Design review of an antibody Fv against a bacterial DUF4242 protein

The target was a bacterial DUF4242 domain-containing protein, and the sequence used may be one domain of it.

Target sequence: MPKYVIERKVPGVGHSTQEEMQKMAQVSNDVLKKLGGEIQWLESFVTDDSIFCIYVAPNEEIVKKHAQMAGFPVDRILKVETVMDPAFSESAIPGQMASKEKTYDKSIRQ

The site was a mostly helical surface with adjoining loops, mixing hydrophobic and charged side chains. The binder was an antibody Fv, numbered here sequentially along each chain.

Starting design: VH: EVQLVQSGAEVKKPGASVKVSCKASGYDITFDPMHWVRQAPGQGLEWIGGIIVFFGHAFYRRKFQGRVTMTADTSTSTVYMELSSLRSEDTAVYYCARYDLVLLAFDYWGQGTLVTVSS VL: DVQVTQSPSSLSASVGDRVTITCRSSESLTEKYNLNALSWYLHKPGKAPQLLIYEASNRFSGVPDRFSGSGSGTDFTLTISSLQPEDFATYYCQQSFFRRYTFGQGTKVEIK

A model of the two together, with the target as the first chain:
């Protein structure tokens, strides 16, 4: 099932109280419950002026429906194609051409 | 214990603006959406729009887009609806109503504000 | 946009009668997300609307048990099992499944 990153521009949200953030999470969870479980909220990253929410959902239409029901802003919805982490650097060392003529190769990743 | 108390009746001329207030008690307006619904004489109920105060996010029925503005003052627990470029067909009783996300319905309503637009 | 249409537009009935009002949505209110985001309101002249039924079939707090709702998908019904003198009012259904909320045109119930 696809993963999505949703950017929500909310000026000053990084200074929200714990009670405000709890209430926002409760609204999100109430809407997720009404939508029948095909959409899953994984986590959100709250910055000074934006929230970046990570969702698993079959399509972006249900992500928009969740936001519409919750009244949450949606500035971008980005489908995740690949998750890259430090383990991605682990690969077989690519062959280097021994060379009087050529140089160069690059690392390979898992 | 939730109460919504609206401002009093208004008489306006065509082309003017009106600002109706809705003071809430018994709940926190910051996250619970406040909506506005009107009824013109001899007509049914018509949804206008709503606001979620925390996000500063207002959303309006398409026919009102550009003429309506919804705002809030959390220090007084009050939501406002301003309708501009008034026409005679805007004569109606205007209600504020709380939308409950668990019920998916408007559970508490203000008493209504009559706005009369006449030449 | 989703339209909700009530039937009848008005009716006259006696105290004690069983009254049935229907509401039909132009699109299903349940099929995609298993939501029944349809509610029923009572509205009397000079008073604010009052919530009767939420999510098609649940009575709101303090609503007499003579009021009941049923239906799913596109077809919904409000039933008053034994009409009382205080039930003279206009009744509205309303959908909140789709972004642009809509009310039915209303059903005026007159007591003879």
């Amino acid at each position: 099932m696809p993963k999505y990153v949703i950017e929500r521009k909310v000026p000053g949200v990084g200074h929200s109280t714990q009670e405000e953030m709890q209430k926002m999470a409760q609204v999100s969870n109430d809407v997720l419950k009404k939508l029948g479980g095909e959409i899953q909220w994984l986590e959100s990253f709250v910055t000074d002026d934006s929230i970046f929410c990570i969702y698993v959902a079959p399509n972006e239409e249900i992500v928009k429906k969740h936001a519409q029901m919750a009244g949450f802003p949606v500035d971008r919805i980005l489908k995740v194609e690949t998750v890259m982490d430090p383990a991605f650097s682990e690969s077989a060392i690519p062959g280097q051409m021994a060379s009087k003529e050529k140089t160069y190769d690059k690392s390979i990743r898992q | 214990e939730v109460q919504l108390v609206q401002s009093g009746a208004e008489v306006k001329k065509p082309g003017a603006s009106v600002k109706v207030s809705c003071k809430a008690s018994g709940y926190d307006i910051t996250f619970d959406p406040m909506h506005w619904v009107r009824q013109a004489p001899g007509q049914g109920l018509e949804w206008i729009g709503g606001i979620i105060v925390f996000f500063g996010h207002a959303f309006y029925r398409r026919k009102f887009q550009g003429r309506v503005t919804m705002t809030a003052d959390t220090s007084t627990s009050t939501v406002y609806m301003e309708l501009s470029s008034l026409r005679s067909e805007d004569t109606a009783v205007y209600y504020c109503a709380r939308y409950d996300l668990v019920l998916l319905a408007f559970d508490y309503w203000g008493q209504g504000t009559l706005v009369t637009v006449s030449s | 946009d989703v339209q909700v249409t009530q039937s009848p537009s008005s009716l006259s009935a006696s105290v004690g009668d069983r009254v049935t009002i229907t509401c039909r949505s132009s699109e299903s209110l349940t099929e995609k997300y298993n939501l029944n985001a349809l509610s029923w309101y009572l509205h009397k002249p000079g008073k604010a609307p009052q919530l009767l039924i939420y999510e098609a079939s649940n009575r709101f707090s303090g609503v007499p048990d003579r009021f009941s709702g049923s239906g799913s998908g596109t077809d919904f019904t409000l039933t008053i099992s034994s009409l009382q003198p205080e039930d003279f009012a206009t009744y509205y259904c309303q959908q909140s499944f789709f972004r642009r909320y809509t009310f039915g045109q209303g059903t005026k119930v007159e007591i003879k």

All structures and binding effects below were computed by a model, and none was measured.

At the start, heavy-chain F31, F54 and F55 gathered around target M24, while CDR-H3 lay along target V27 and K34. The light chain also met target K34 and reached across the helix running from E61 to M69.

Step 1 combined heavy-chain F to T at position 54 with light-chain R to H at position 99 and Y to L at position 101, and it ranked worse than the start. Heavy-chain F54, in CDR-H2, had rested against target E20 and M24. In CDR-L3, light-chain R99 had touched target Q68, while light-chain Y101 had no steady partner. The variant could not be placed reliably, and no single mutation could be blamed.

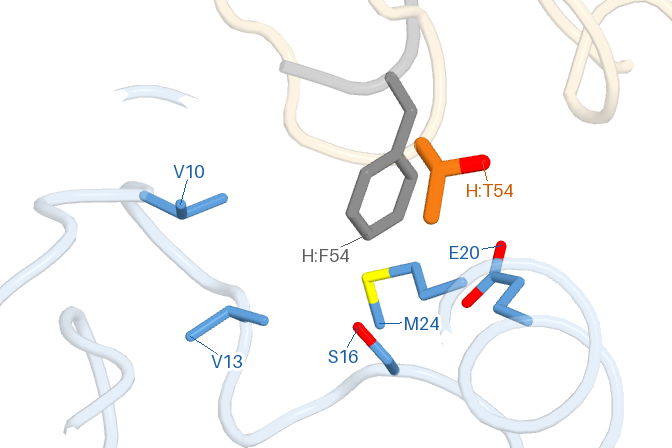
Heavy-chain F to T at position 54 is shown near target E20 and M24, with the old side chain gray, the new one orange and target residues blue. These views use one predicted model apiece and draw its polar contacts as dashes; some don't hold up in repeat predictions, and the text doesn't count them.

Step 2 made heavy-chain F to M at position 54 alone, which was predicted to diminish binding. No dependable pose emerged. Methionine is hydrophobic but flexible, so the surface at target E20 and M24 may prefer the flat, rigid shape of phenylalanine.

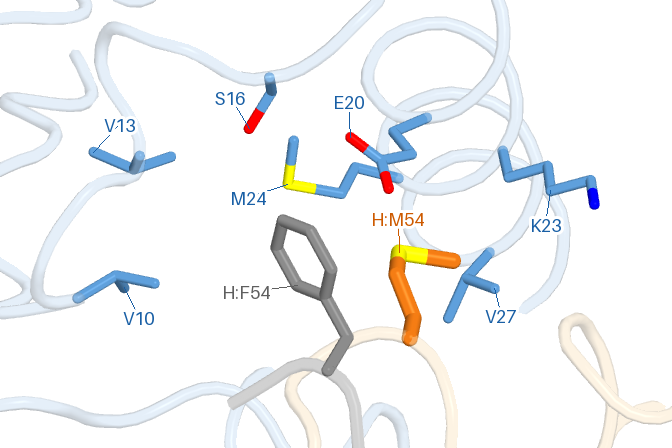
Heavy-chain F to M at position 54 is shown with target E20, K23 and M24.

Step 3 changed heavy-chain F to L at position 31, F to W at position 54 and L to I at position 101. The set was computed to be unfavorable. Heavy-chain F31 had covered target E20, K23 and M24, and heavy-chain L101 had met target V27, but the new contacts were uncertain. Tryptophan may have been too bulky, although the accompanying mutations left that open.

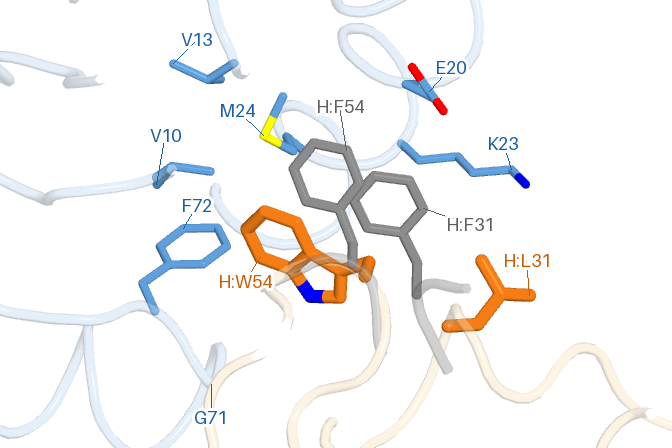
Heavy-chain F to W at position 54 and F to L at position 31 appear with target E20, K23, M24 and F72.

Step 4 isolated heavy-chain F to L at position 31, in CDR-H1, and the model judged it less likely to bind. Its placement was unresolved, but leucine plausibly covered less of target M24 and the carbon stems of E20 and K23 than the ring had. The start remained the working design.

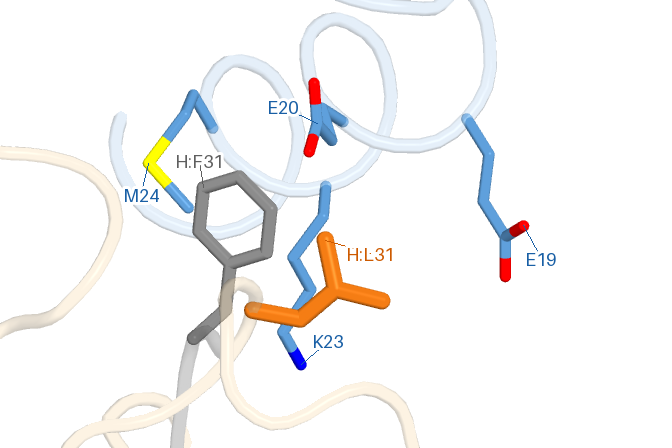
Heavy-chain F to L at position 31 is drawn beside target E20, K23 and M24.

Step 5 paired heavy-chain I to R at position 52 with L to V at position 101, and it ranked far better. In CDR-H2, heavy-chain I52 had touched only target G71. Arginine kept that contact, extended to target M24 and V27, and hydrogen-bonded to the backbone of target A70. Its long stem and polar tip seemed suited to a hydrophobic patch edged by exposed backbone. In CDR-H3, the smaller valine met target V31 instead of V27.

Nearby, heavy-chain D28 gained a salt bridge to target K23, heavy-chain F31 traded target E20 and M24 for V27, and heavy-chain H57 lost its hydrogen bond to target G71. Both mutations entered the working design, and their contributions could not be separated.

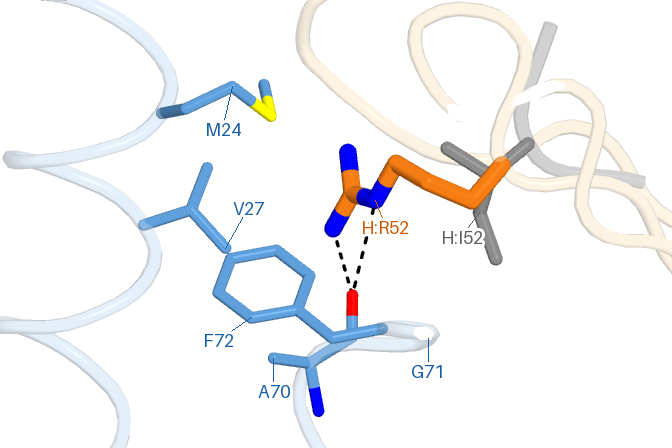
Heavy-chain I to R at position 52 is shown among target M24, V27, A70 and G71.

Step 6, heavy-chain P to L at position 33, was predicted to boost binding and was carried forward. This CDR-H1 proline had made no consistent contact, whereas leucine reached target G71. Heavy-chain F31 returned from target V27 to E20 and M24, and heavy-chain L104 settled against target K34. Meanwhile, the heavy-chain D28 salt bridge disappeared and heavy-chain R52 left target M24. Leucine may have helped by covering the backbone at a glycine, or removing proline may have relaxed the loop.

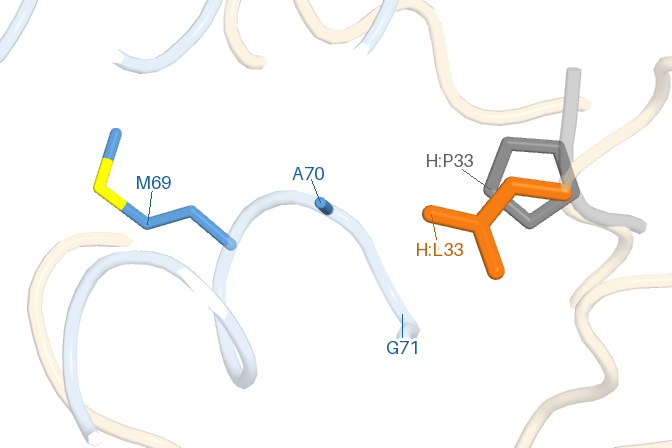
Heavy-chain P to L at position 33 appears beside target M69, A70 and G71.

Step 7 introduced heavy-chain F to L at position 55, H to G at position 57 and V to Y at position 102. Together they were computed to be strongly unfavorable. Heavy-chain F55 had nestled among target V10, M24, I51, F72 and P73, with heavy-chain H57 also covering the last two. Heavy-chain V102 had touched target D30 and made a backbone hydrogen bond to target K34. Without a trustworthy pose, lost hydrophobic coverage and crowding by tyrosine were both possible causes.

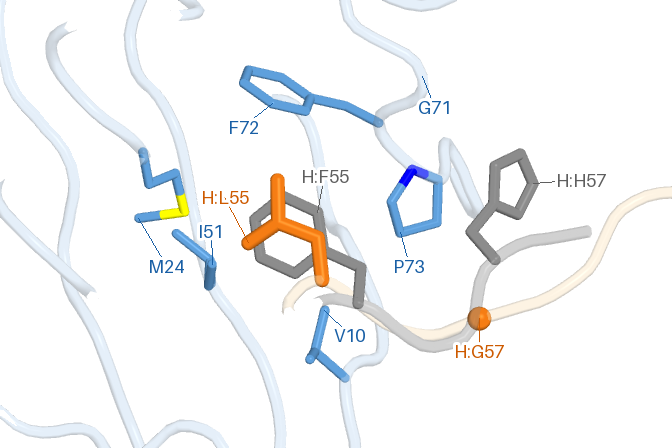
Heavy-chain F to L at position 55 and H to G at position 57 are shown with target V10, I51, F72 and P73.

Step 8 took heavy-chain R to W at position 52 and L to E at position 104, plus light-chain L to D at position 35, and it ranked far worse. Both leucines had lain against target K34, and the light-chain one also met target M69. The model found no convincing arrangement for the variant. Acids near a lysine can look attractive, but here they may have cost nonpolar packing, while tryptophan probably could not reproduce the arginine's bond to target A70.

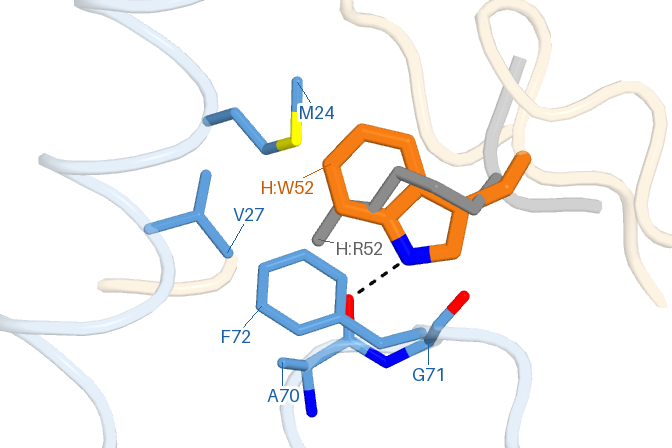
Heavy-chain R to W at position 52 is drawn with target V27, A70 and G71.

Step 9 changed light-chain F to S at position 98, R to N at position 99 and R to P at position 100. This CDR-L3 set was expected to help and joined the working design. Asparagine kept the packing against target Q68 and added a hydrogen bond, a natural pairing of amides. Light-chain position 98 still only grazed target K65 and Q68, position 100 still had no steady contact, and light-chain F97 stopped packing against target K65. The gain could have come from the new bond or from altered loop shape.

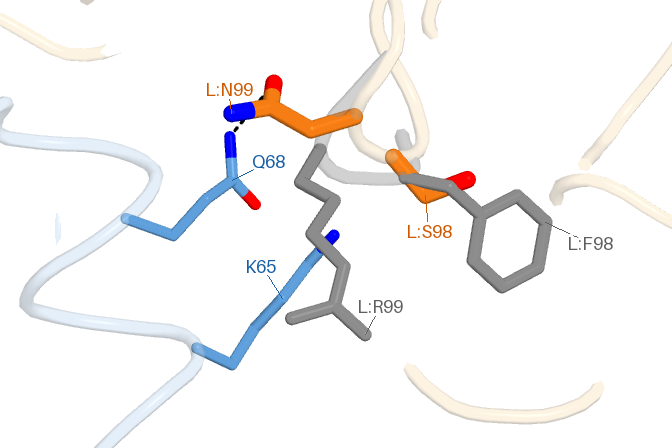
Light-chain R to N at position 99 and F to S at position 98 appear with target K65 and Q68.

Step 10, light-chain F to G at position 97, left the ranking about level and was not kept. The hydrogen bond to target K65 came from the binder's backbone and survived, suggesting that the ring was dispensable. Light-chain N99 lost its hydrogen bond to target Q68 at no evident cost.

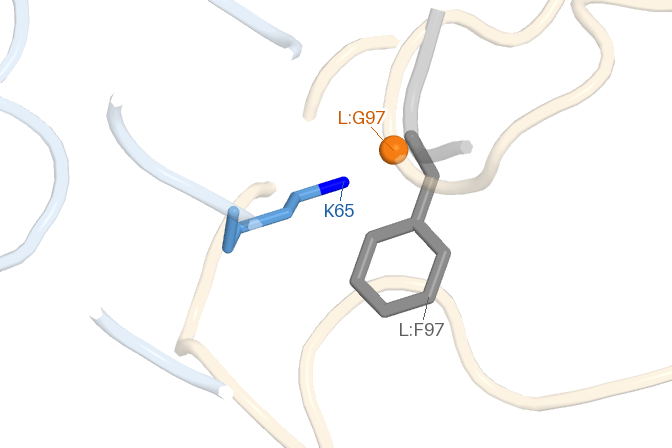
Light-chain F to G at position 97 is shown beside target K65.

Step 11 combined heavy-chain H to V at position 57 and V to L at position 101 with light-chain E to Y at position 55. By the model, the result was far less likely to bind. Heavy-chain V57 held target P73 but lost F72, and heavy-chain L101 exchanged packing against target V31 for a backbone hydrogen bond to target K34. In CDR-L2, tyrosine replaced a salt bridge to target K34 with a hydrogen bond, and the bridge from light-chain K32 to target E61 also vanished. Weaker charge pairing and poorer packing may both have contributed.

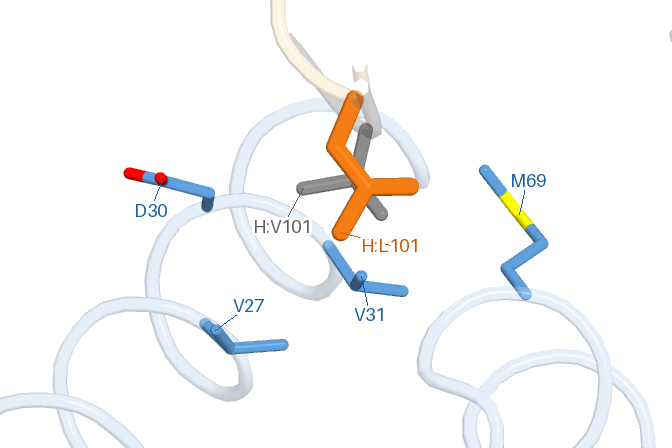
Heavy-chain V to L at position 101 is drawn among target V27, D30, V31 and M69.

Step 12 made light-chain T to N at position 30, A to S at position 37 and N to R at position 99. Predicted binding was essentially unchanged, so the working design stood. Neither CDR-L1 position engaged the target steadily, before or after. Arginine lay against target Q68 and bonded to its backbone, perhaps offsetting the loss of a hydrogen bond that light-chain Y101 had by then formed with that residue.

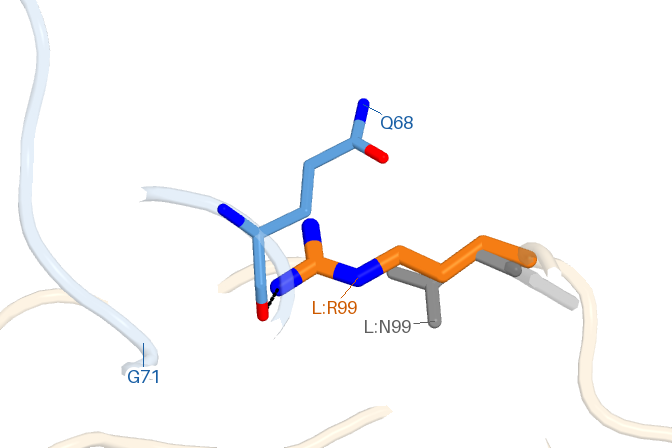
Light-chain N to R at position 99 is shown near target Q68 and G71.

Step 13 changed heavy-chain R to L at position 52 and F to Y at position 55, a pair expected to hurt. Tyrosine retained the phenylalanine's partners. Leucine touched target G71 and F72 but gave up V27 and the backbone bond to A70. That loss was a plausible cause, though placing a hydroxyl in a hydrophobic patch could also have carried a cost.

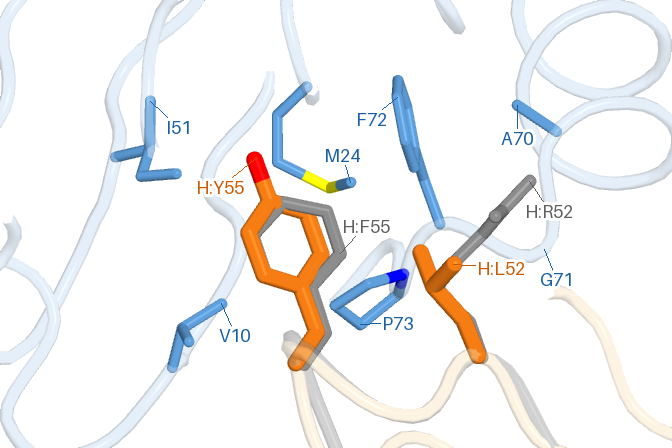
Heavy-chain F to Y at position 55 and R to L at position 52 appear with target M24, I51, A70 and F72.

Step 14 joined heavy-chain L to P at position 104 with light-chain N to G at position 99 and Y to T at position 101, and it ranked worse. Proline made only glancing contact with target K34, where leucine had packed. Glycine bonded to target Q68 through its own backbone but lost the packing, and threonine lost the tyrosine's hydrogen bond there. The salt bridge from light-chain K32 to target E61 also broke, so the cost may have been spread across the interface.

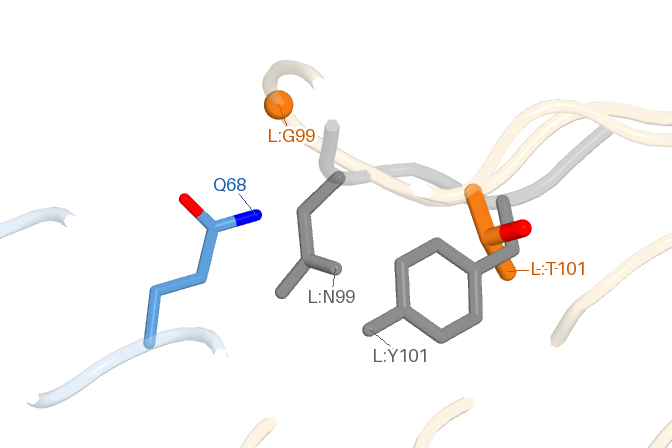
Light-chain N to G at position 99 and Y to T at position 101 are shown with target Q68.

The best design overall came from step 9 and ranked far better than the start, with a confidently predicted interface. Its new residues were heavy-chain L33, R52 and V101 and light-chain S98, N99 and P100.

Final design: VH: EVQLVQSGAEVKKPGASVKVSCKASGYDITFDLMHWVRQAPGQGLEWIGGIRVFFGHAFYRRKFQGRVTMTADTSTSTVYMELSSLRSEDTAVYYCARYDVVLLAFDYWGQGTLVTVSS VL: DVQVTQSPSSLSASVGDRVTITCRSSESLTEKYNLNALSWYLHKPGKAPQLLIYEASNRFSGVPDRFSGSGSGTDFTLTISSLQPEDFATYYCQQSFSNPYTFGQGTKVEIK

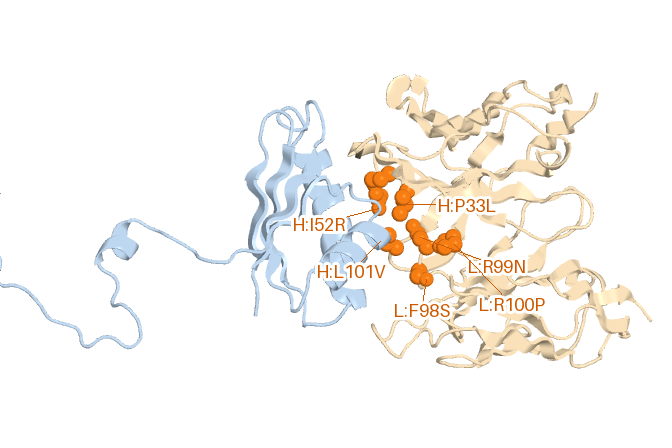
The whole final complex is shown with the target pale blue, the binder pale orange and the side chains that differ from the start as orange spheres.

Overall, the predictions favored phenylalanines at heavy-chain positions 31, 54 and 55 around target M24, with single mutations supporting the first two. They favored leucine over proline at heavy-chain position 33, and a heavy-chain arginine at 52 reaching the backbone of target A70, together with a compact heavy-chain valine at 101 against target V31. The preferred designs flanked target K34 with heavy-chain L104 and light-chain L35, paired its charge with light-chain E55, and kept light-chain K32 bridged to target E61. CDR-L3 appeared more tolerant, accepting glycine at light-chain position 97 and either asparagine or arginine at 99 beside target Q68. On evidence mostly from combined mutations, the predictions argued against shrinking the heavy-chain aromatics, including H57, replacing the leucines around target K34 with acids or proline, and giving up the light-chain salt bridges.